# Reading a nanobody's interface with a flavin reductase

The surface in question runs across a short helix, its neighbouring loops and a patch of strands on a flavin reductase family protein from Variovorax sp. WS11. Our binder is a nanobody. Every structure and effect on binding here comes from computation rather than experiment.

Target sequence: MSAVHDSKQFRGALSAFATGITVVTSRSSEGQDFGLTATSFNSVSLDPPMILWSLDRKSSNAEAFAKTGAFAVHVLASDQEHVCKQFSTKGIDRFAGLGCGRGYAEVPVIPGCAAVFECRIAHRYEGGDHVIMVGEVHSFTSGQKDPLVFYRGKICDPFLQPNA

Starting nanobody: QVQLQESGGGLVQAGGSLRLSCAASGSISSFSVMGWYRQAPGKEREFVAAILDASKTIYADSVKGRFTISRDNAKNTVYLQMNSLKPEDTAVYYCAVNEIFSEEMVYWGQGTQVTVSS

Predicted structure:
Amino acid sequence: MSAVHDSKQFRGALSAFATGITVVTSRSSEGQDFGLTATSFNSVSLDPPMILWSLDRKSSNAEAFAKTGAFAVHVLASDQEHVCKQFSTKGIDRFAGLGCGRGYAEVPVIPGCAAVFECRIAHRYEGGDHVIMVGEVHSFTSGQKDPLVFYRGKICDPFLQPNA
Amino acid sequence: QVQLQESGGGLVQAGGSLRLSCAASGSISSFSVMGWYRQAPGKEREFVAAILDASKTIYADSVKGRFTISRDNAKNTVYLQMNSLKPEDTAVYYCAVNEIFSEEMVYWGQGTQVTVSS
Repeated sequence: MSAVHDSKQFRGALSAFATGITVVTSRSSEGQDFGLTATSFNSVSLDPPMILWSLDRKSSNAEAFAKTGAFAVHVLASDQEHVCKQFSTKGIDRFAGLGCGRGYAEVPVIPGCAAVFECRIAHRYEGGDHVIMVGEVHSFTSGQKDPLVFYRGKICDPFLQPNA
Repeated sequence: QVQLQESGGGLVQAGGSLRLSCAASGSISSFSVMGWYRQAPGKEREFVAAILDASKTIYADSVKGRFTISRDNAKNTVYLQMNSLKPEDTAVYYCAVNEIFSEEMVYWGQGTQVTVSS
């Protein structure tokens, strides 16, 4: 029986749910681009089209996300493990070398992703040590690439041929 | 609990080379980001280099072409080969490990001093 307050055991249990990996980006009112890697993406609604993700209140980006009116959620492709890690590295220009464009509300958009959802903020709900960020989808793109997969604490490639 | 131990610092003349090592122990995932930061006296700690995956590394502009980061996955050890050293490279060099998806789980070593004399 796992201890409810043991966050390592709890994260272990959560990791049994296979997810994609996303990078969420936005732009501050001061013109600064920011973003982070997240695995909490999920759908909310088809009409209106809405999605969600959860923001850790301890994130260095938490104050910027509290003030933003828009964000873009990027479903990373199987060849974008380096993007996942770049948005997890402290003290660097997280957008360097990625060839980002601009999308809705001037939010930076990462090219080459499996899908991109460009959103305006619909709701911010309290979720303990996280804030549930709900976006109404203004526009989206869907690519042909296989997604990067996260399962049991590992970046996985379920499309990889055995012993290839 | 992750523990990091740096080694390889020292005194070297300008134009010389040093190789820093950082061994990581404890529960560390194979997909964690390992890298190097440095702090000169009276300055903020700054990024030096990181390994993102087997084919992708990232370097601060001030060290590109002179420093090379590499990793021995079997030993969970990251290396920083520092060539063509300059007096401005003088700093305490810190190894760091970031867990993917957590900006608060940065682990730091105690640092190793690099001093470059002119």

Numbering is sequential along each chain, with no antibody scheme, and residues are the binder's unless assigned to the target.

## 1. Positions 53, 100 and 101

Should we consider the D53Y, I100L, F101W mutant a downgrade from the starting design? Yes, a large predicted downgrade, with no reliable pose. In the original, CDR3's Phe101 rests against target Ile21, Thr37, Thr39 and Phe150, and Ile100 against target Lys85. Tryptophan may be too bulky here, but any of the three mutations could be responsible.

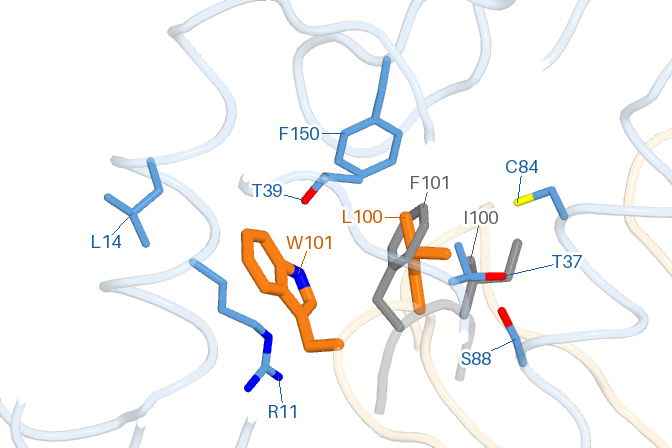
F101W and I100L near target Thr37, Thr39 and Phe150, with old side chains gray, new ones orange and target residues blue. Throughout, dashed lines are the polar contacts of just the one model drawn; the discussion ignores those that don't recur across predictions.

## 2. Positions 27, 29 and 31

Is a colleague right that S27R, S29N and F31I weaken binding? No, predicted binding is stronger, and this becomes the running best. In CDR1, Ile31 keeps the phenylalanine's contact with target Phe150 but trades target Gly153 and Lys154 for Cys84 and Ile155, greasier company that plausibly suits it. Asn29 only grazes the target, and Arg27 makes no lasting contact.

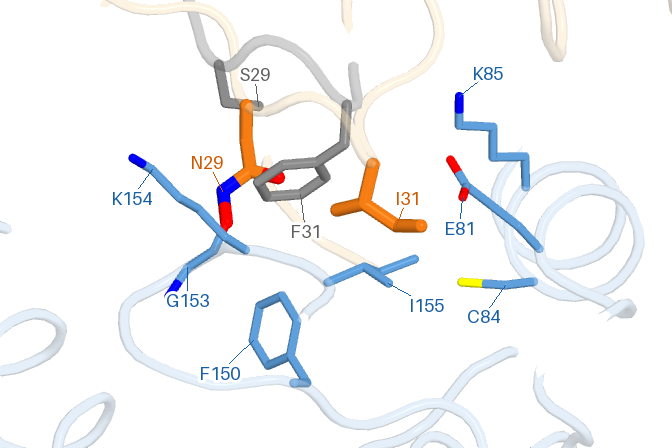
F31I and S29N near target Cys84, Phe150 and Ile155.

## 3. Positions 53 and 102

True or false: with D53T and S102R, the nanobody binds less well than the running best. False; it is predicted to bind better, and both mutations stay. In CDR2, Thr53 settles against target His82, which aspartate only brushed. Losing a negative charge near target Glu81 may help. Arg102 reaches the target, unlike the serine, but only lightly.

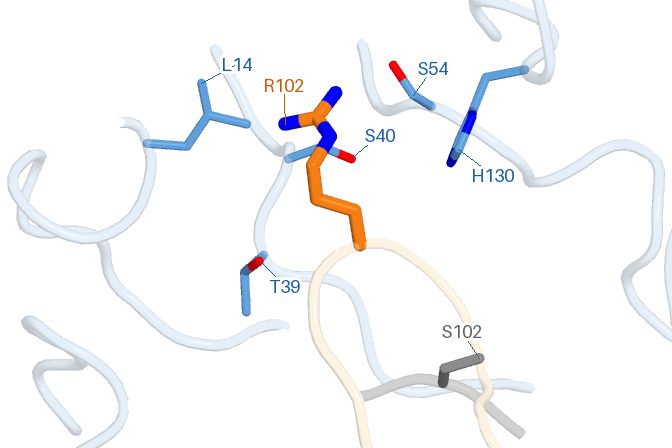
S102R near target Leu14, Thr39 and His130, with the old binder laid onto the new pose.

## 4. Positions 31, 33 and 98

Can I31L, V33A and N98G be regarded as beneficial? No, they are computed to be highly detrimental, leaving no trustworthy pose. Val33 lay against target Lys85, while Asn98 hydrogen-bonded to the backbone of target Lys90. Trimming both probably removes support, though the leucine's part cannot be separated.

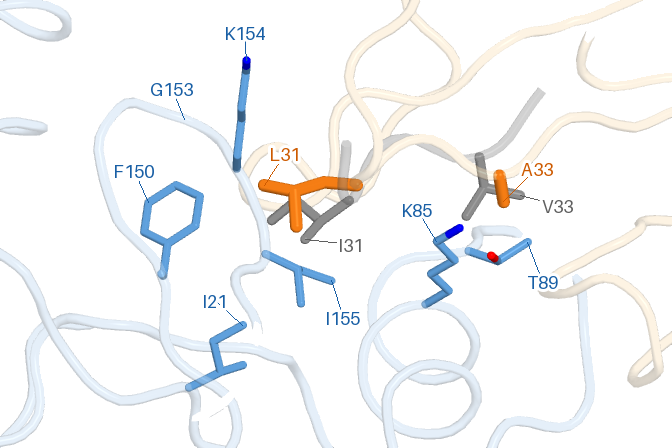
I31L and V33A near target Lys85, Phe150 and Ile155.

## 5. Positions 32, 33 and 98

Do S32Y, V33I and N98Q reduce affinity? No, they raise predicted affinity and are carried forward. Ile33 adds target Ser88 to its Lys85 contact. Gln98, one carbon longer than asparagine, hydrogen-bonds to the target backbone at both Ser88 and Lys90. The extra reach seems to outweigh CDR1's lost contacts with target Gly153. Tyr32 remains peripheral.

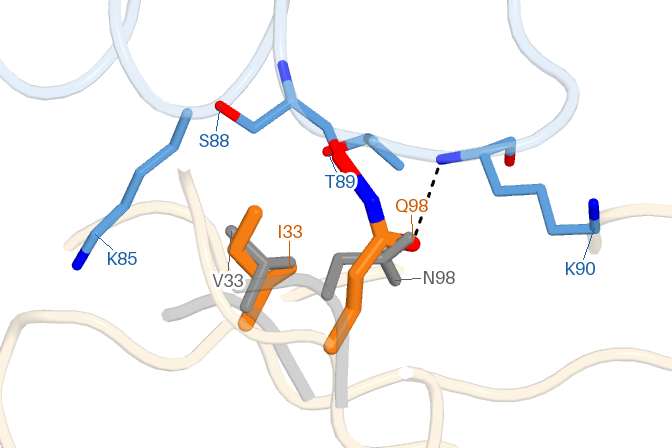
N98Q and V33I near target Lys85, Ser88 and Lys90.

## 6. Positions 52, 101 and 102

Is the L52A, F101A, R102Y mutant a step down from the running best? Yes, a steep one in the prediction, and no convincing pose emerges. Leu52 covered target His82, Lys85 and Gln86, and Phe101 sat on the strand patch. Two alanines would leave much of that bare, probably costing more than removing Arg102's charge near target Arg11 could repay.

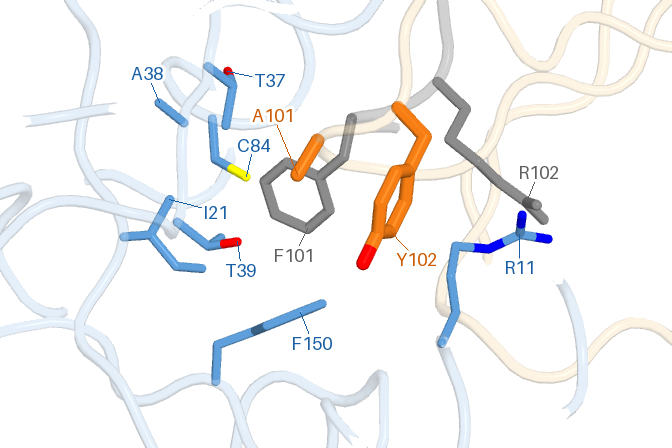
F101A and R102Y near target Arg11, Ile21 and Phe150.

## 7. Positions 57, 99, 100 and 104

A colleague suspects that T57S, E99H, I100V and E104Y loosen binding; do we agree? No, modelled binding tightens, giving a new running best. Tyr104 leans on target Lys58 and removes a negative charge beside target Asp56, plausibly easing repulsion. Val100 gives up target Ile155 but gains a backbone hydrogen bond to target Ser88. Positions 57 and 99 make no lasting contact, before or after.

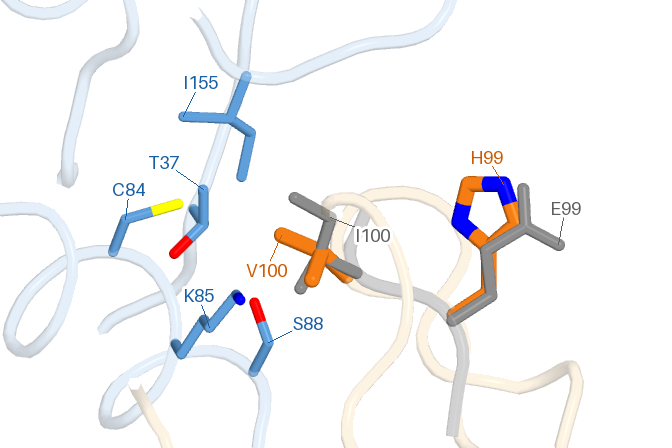
I100V and E99H near target Lys85, Ser88 and Ile155.

## 8. Positions 31, 56 and 100

True or false: I31V, K56Y and V100I cost binding strength. False; predicted binding is about the same, and the running best stands. Ile100 regains target Ile155, Val31 loses target Lys154, and Tyr56 meets target His82 as lysine did. These small exchanges may simply cancel.

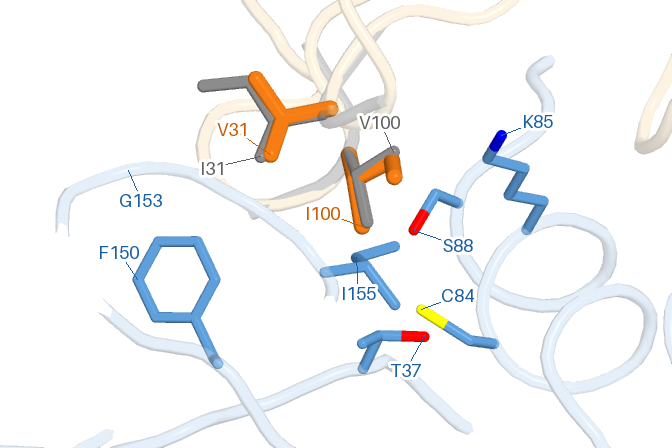
V100I and I31V near target Ser88, Phe150 and Ile155.

## 9. Positions 58, 102 and 104

Do I58F, R102D and Y104N help engage the target? No, they are predicted to make little difference and are not kept. Phe58 extends from target Ile92 to Gln86 and Ala96, but Asn104 nearly lets go of target Lys58, and Glu103 loses its salt bridge to target Arg94. Asp102 exchanges one like-charged target neighbour, Arg11, for another, Asp56.

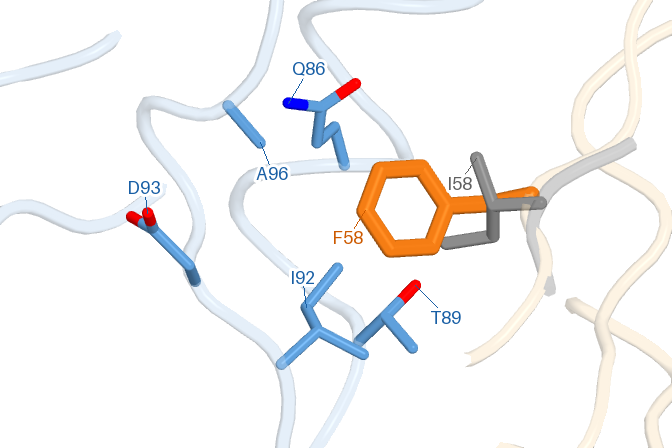
I58F near target Gln86, Ile92 and Ala96.

## 10. Positions 27, 32, 52 and 103

Do R27F, Y32E, L52W and E103K lower affinity? Yes, predicted affinity falls sharply, with no dependable pose. Glu103 hydrogen-bonded to target Ser59 and Ser60 and paired with target Arg94, which would be expected to repel a lysine. Trp52 may also crowd the target helix, so the charge reversal cannot take sole blame.

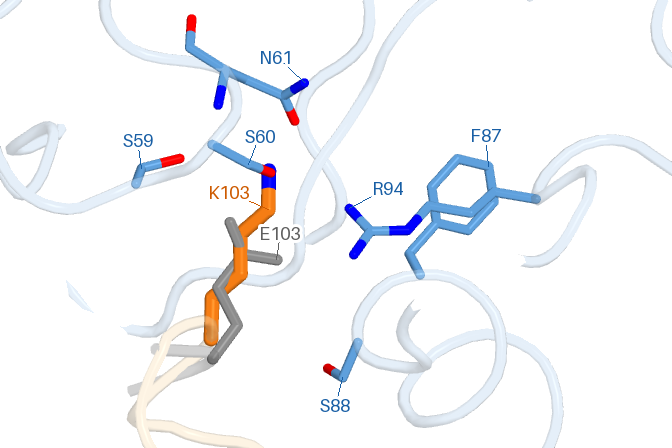
E103K near target Ser59, Ser60 and Arg94, with the mutant laid onto the earlier design's pose.

## 11. Positions 30 and 52

Should the S30V, L52Q mutant count as a downgrade? Yes, a large computed one. Gln52 hydrogen-bonds to target His82 and Gln86 but loses leucine's packing against target Lys85 and Gln86. Val30 forfeits serine's hydrogen bonds to target Lys85 and Ile155. New polar bonds need not pay their way, since the groups involved must first shed water.

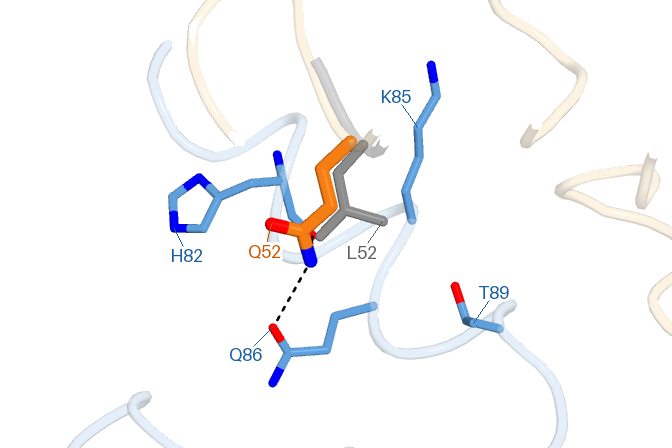
L52Q near target His82, Lys85 and Gln86.

## 12. Positions 30, 52 and 101

Is our colleague right to expect poorer binding from S30T, L52D and F101M? Yes, much poorer in the model. Asp52 forms a salt bridge with target Lys85, yet positions 52, 53 and 56 all release target His82. Thr30 loses steady contact, and Met101 covers less than phenylalanine did. One ion pair apparently cannot replace all this.

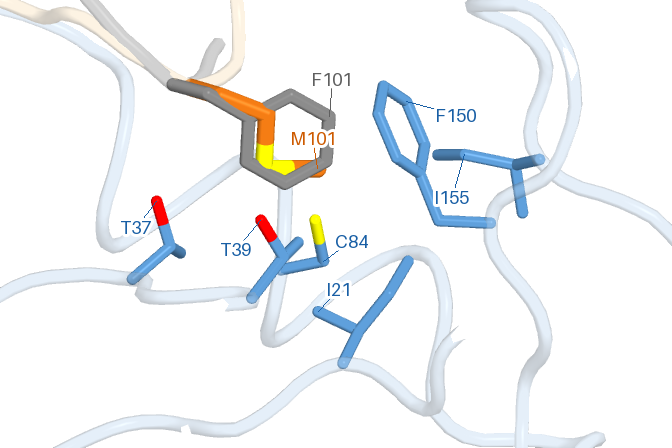
F101M near target Ile21, Thr39 and Phe150.

## 13. Positions 56, 103 and 104

True or false: with K56A, E103D and Y104W, the nanobody no longer matches the running best. True, it is predicted to bind less well. Asp103 still bonds to target Ser60 but, perhaps being too short, misses target Ser59 and Arg94. Ala56 scarcely reaches target His82. Trp104's added hydrogen bond to target Asp56 seems not to compensate.

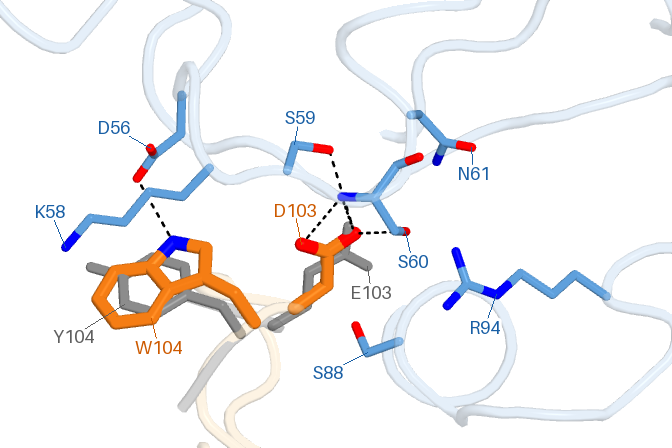
E103D and Y104W near target Asp56, Ser60 and Arg94.

## 14. Positions 31 and 101

Are I31G and F101M beneficial? No, predicted binding hardly moves, and the running best stays. Met101 keeps all of phenylalanine's target partners except Ile155. Gly31 only skims the surface, while Val100 picks up target Phe150. Methionine's acceptability here suggests that mutant 12 suffered mainly at positions 30 and 52.

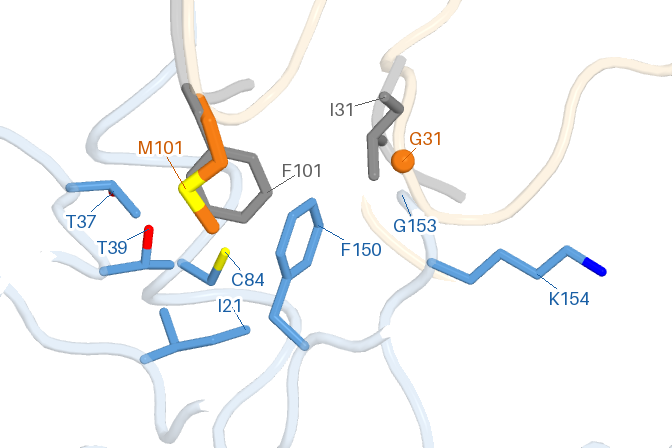
F101M and I31G near target Ile21, Thr37 and Phe150.

## 15. Positions 32, 52 and 101

Do Y32R, L52F and F101S reduce affinity? Yes, the predicted loss is large, and no credible pose is found. Serine is probably too small and polar for Phe101's site, and a rigid ring may fit the target helix less well than Leu52. Arg32 could also bring positive charge near target Lys85.

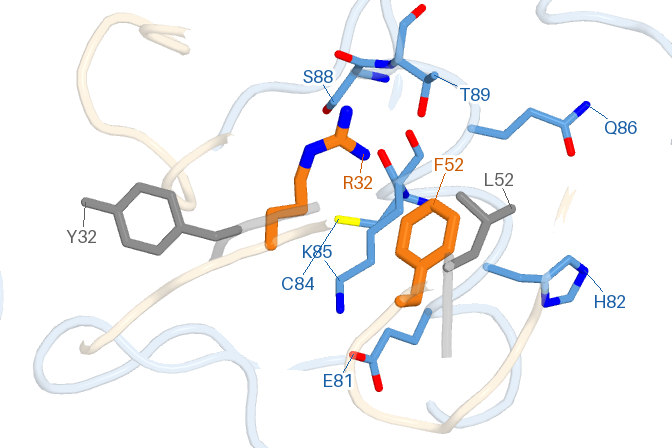
L52F and Y32R near target His82 and Lys85, with the mutant laid onto the earlier design's pose.

## 16. Positions 33 and 98

Is the I33S, Q98H mutant a downgrade? Yes, it is predicted to be weaker. Ser33 loses target Ser88 and only brushes target Lys85. His98 retains the bond to target Ser88 but loses glutamine's hold on target Thr89 and Lys90. This echoes mutant 5, again without separating the two positions.

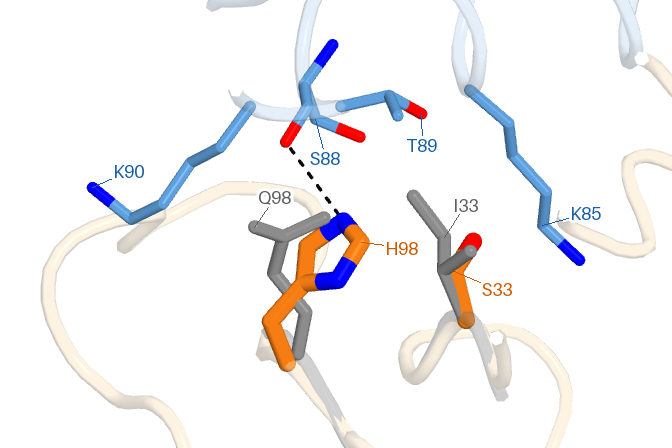
Q98H and I33S near target Lys85, Ser88 and Lys90.

## What this target wants

The best design is mutant 7, which accumulates the mutations of mutants 2, 3, 5 and 7. It has a confidently modelled interface and is predicted to bind far better than the start.

Final nanobody: QVQLQESGGGLVQAGGSLRLSCAASGRINSIYIMGWYRQAPGKEREFVAAILTASKSIYADSVKGRFTISRDNAKNTVYLQMNSLKPEDTAVYYCAVQHVFREYMVYWGQGTQVTVSS

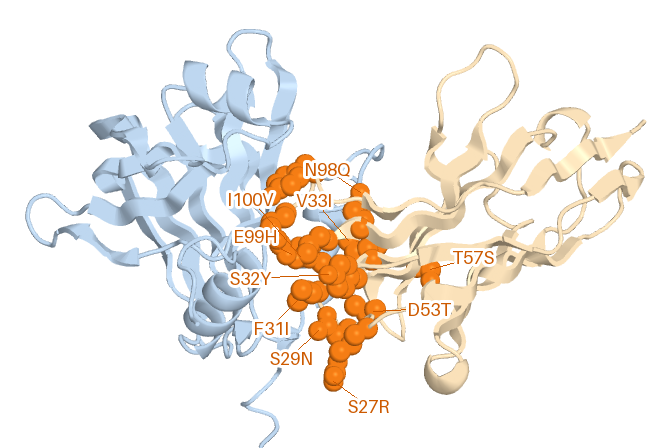
The final complex, target pale blue and binder pale orange, with side chains that differ from the start as orange spheres.

Mutations always came in groups, so each preference is an inference. The predictions favor Leu52 and Ile33 against the target helix around Lys85, and phenylalanine, or perhaps methionine, at 101 against target Ile21 and Phe150. They favor well-placed polar groups too: Ser30 and Gln98 bonding to the target backbone, and Glu103 reaching target Arg94. Thr53 and a sizeable residue at 56 cover target His82, while framework Tyr37 and Phe47 hold the target's Lys90 to Ile92 loop. Position 100 accepts valine or isoleucine, and 31 is fairly forgiving.

The predictions argue against replacing Leu52 or Ser30, shrinking position 33, removing Gln98's amide, shortening or reversing the acid at 103, and putting tryptophan or a tiny side chain at 101.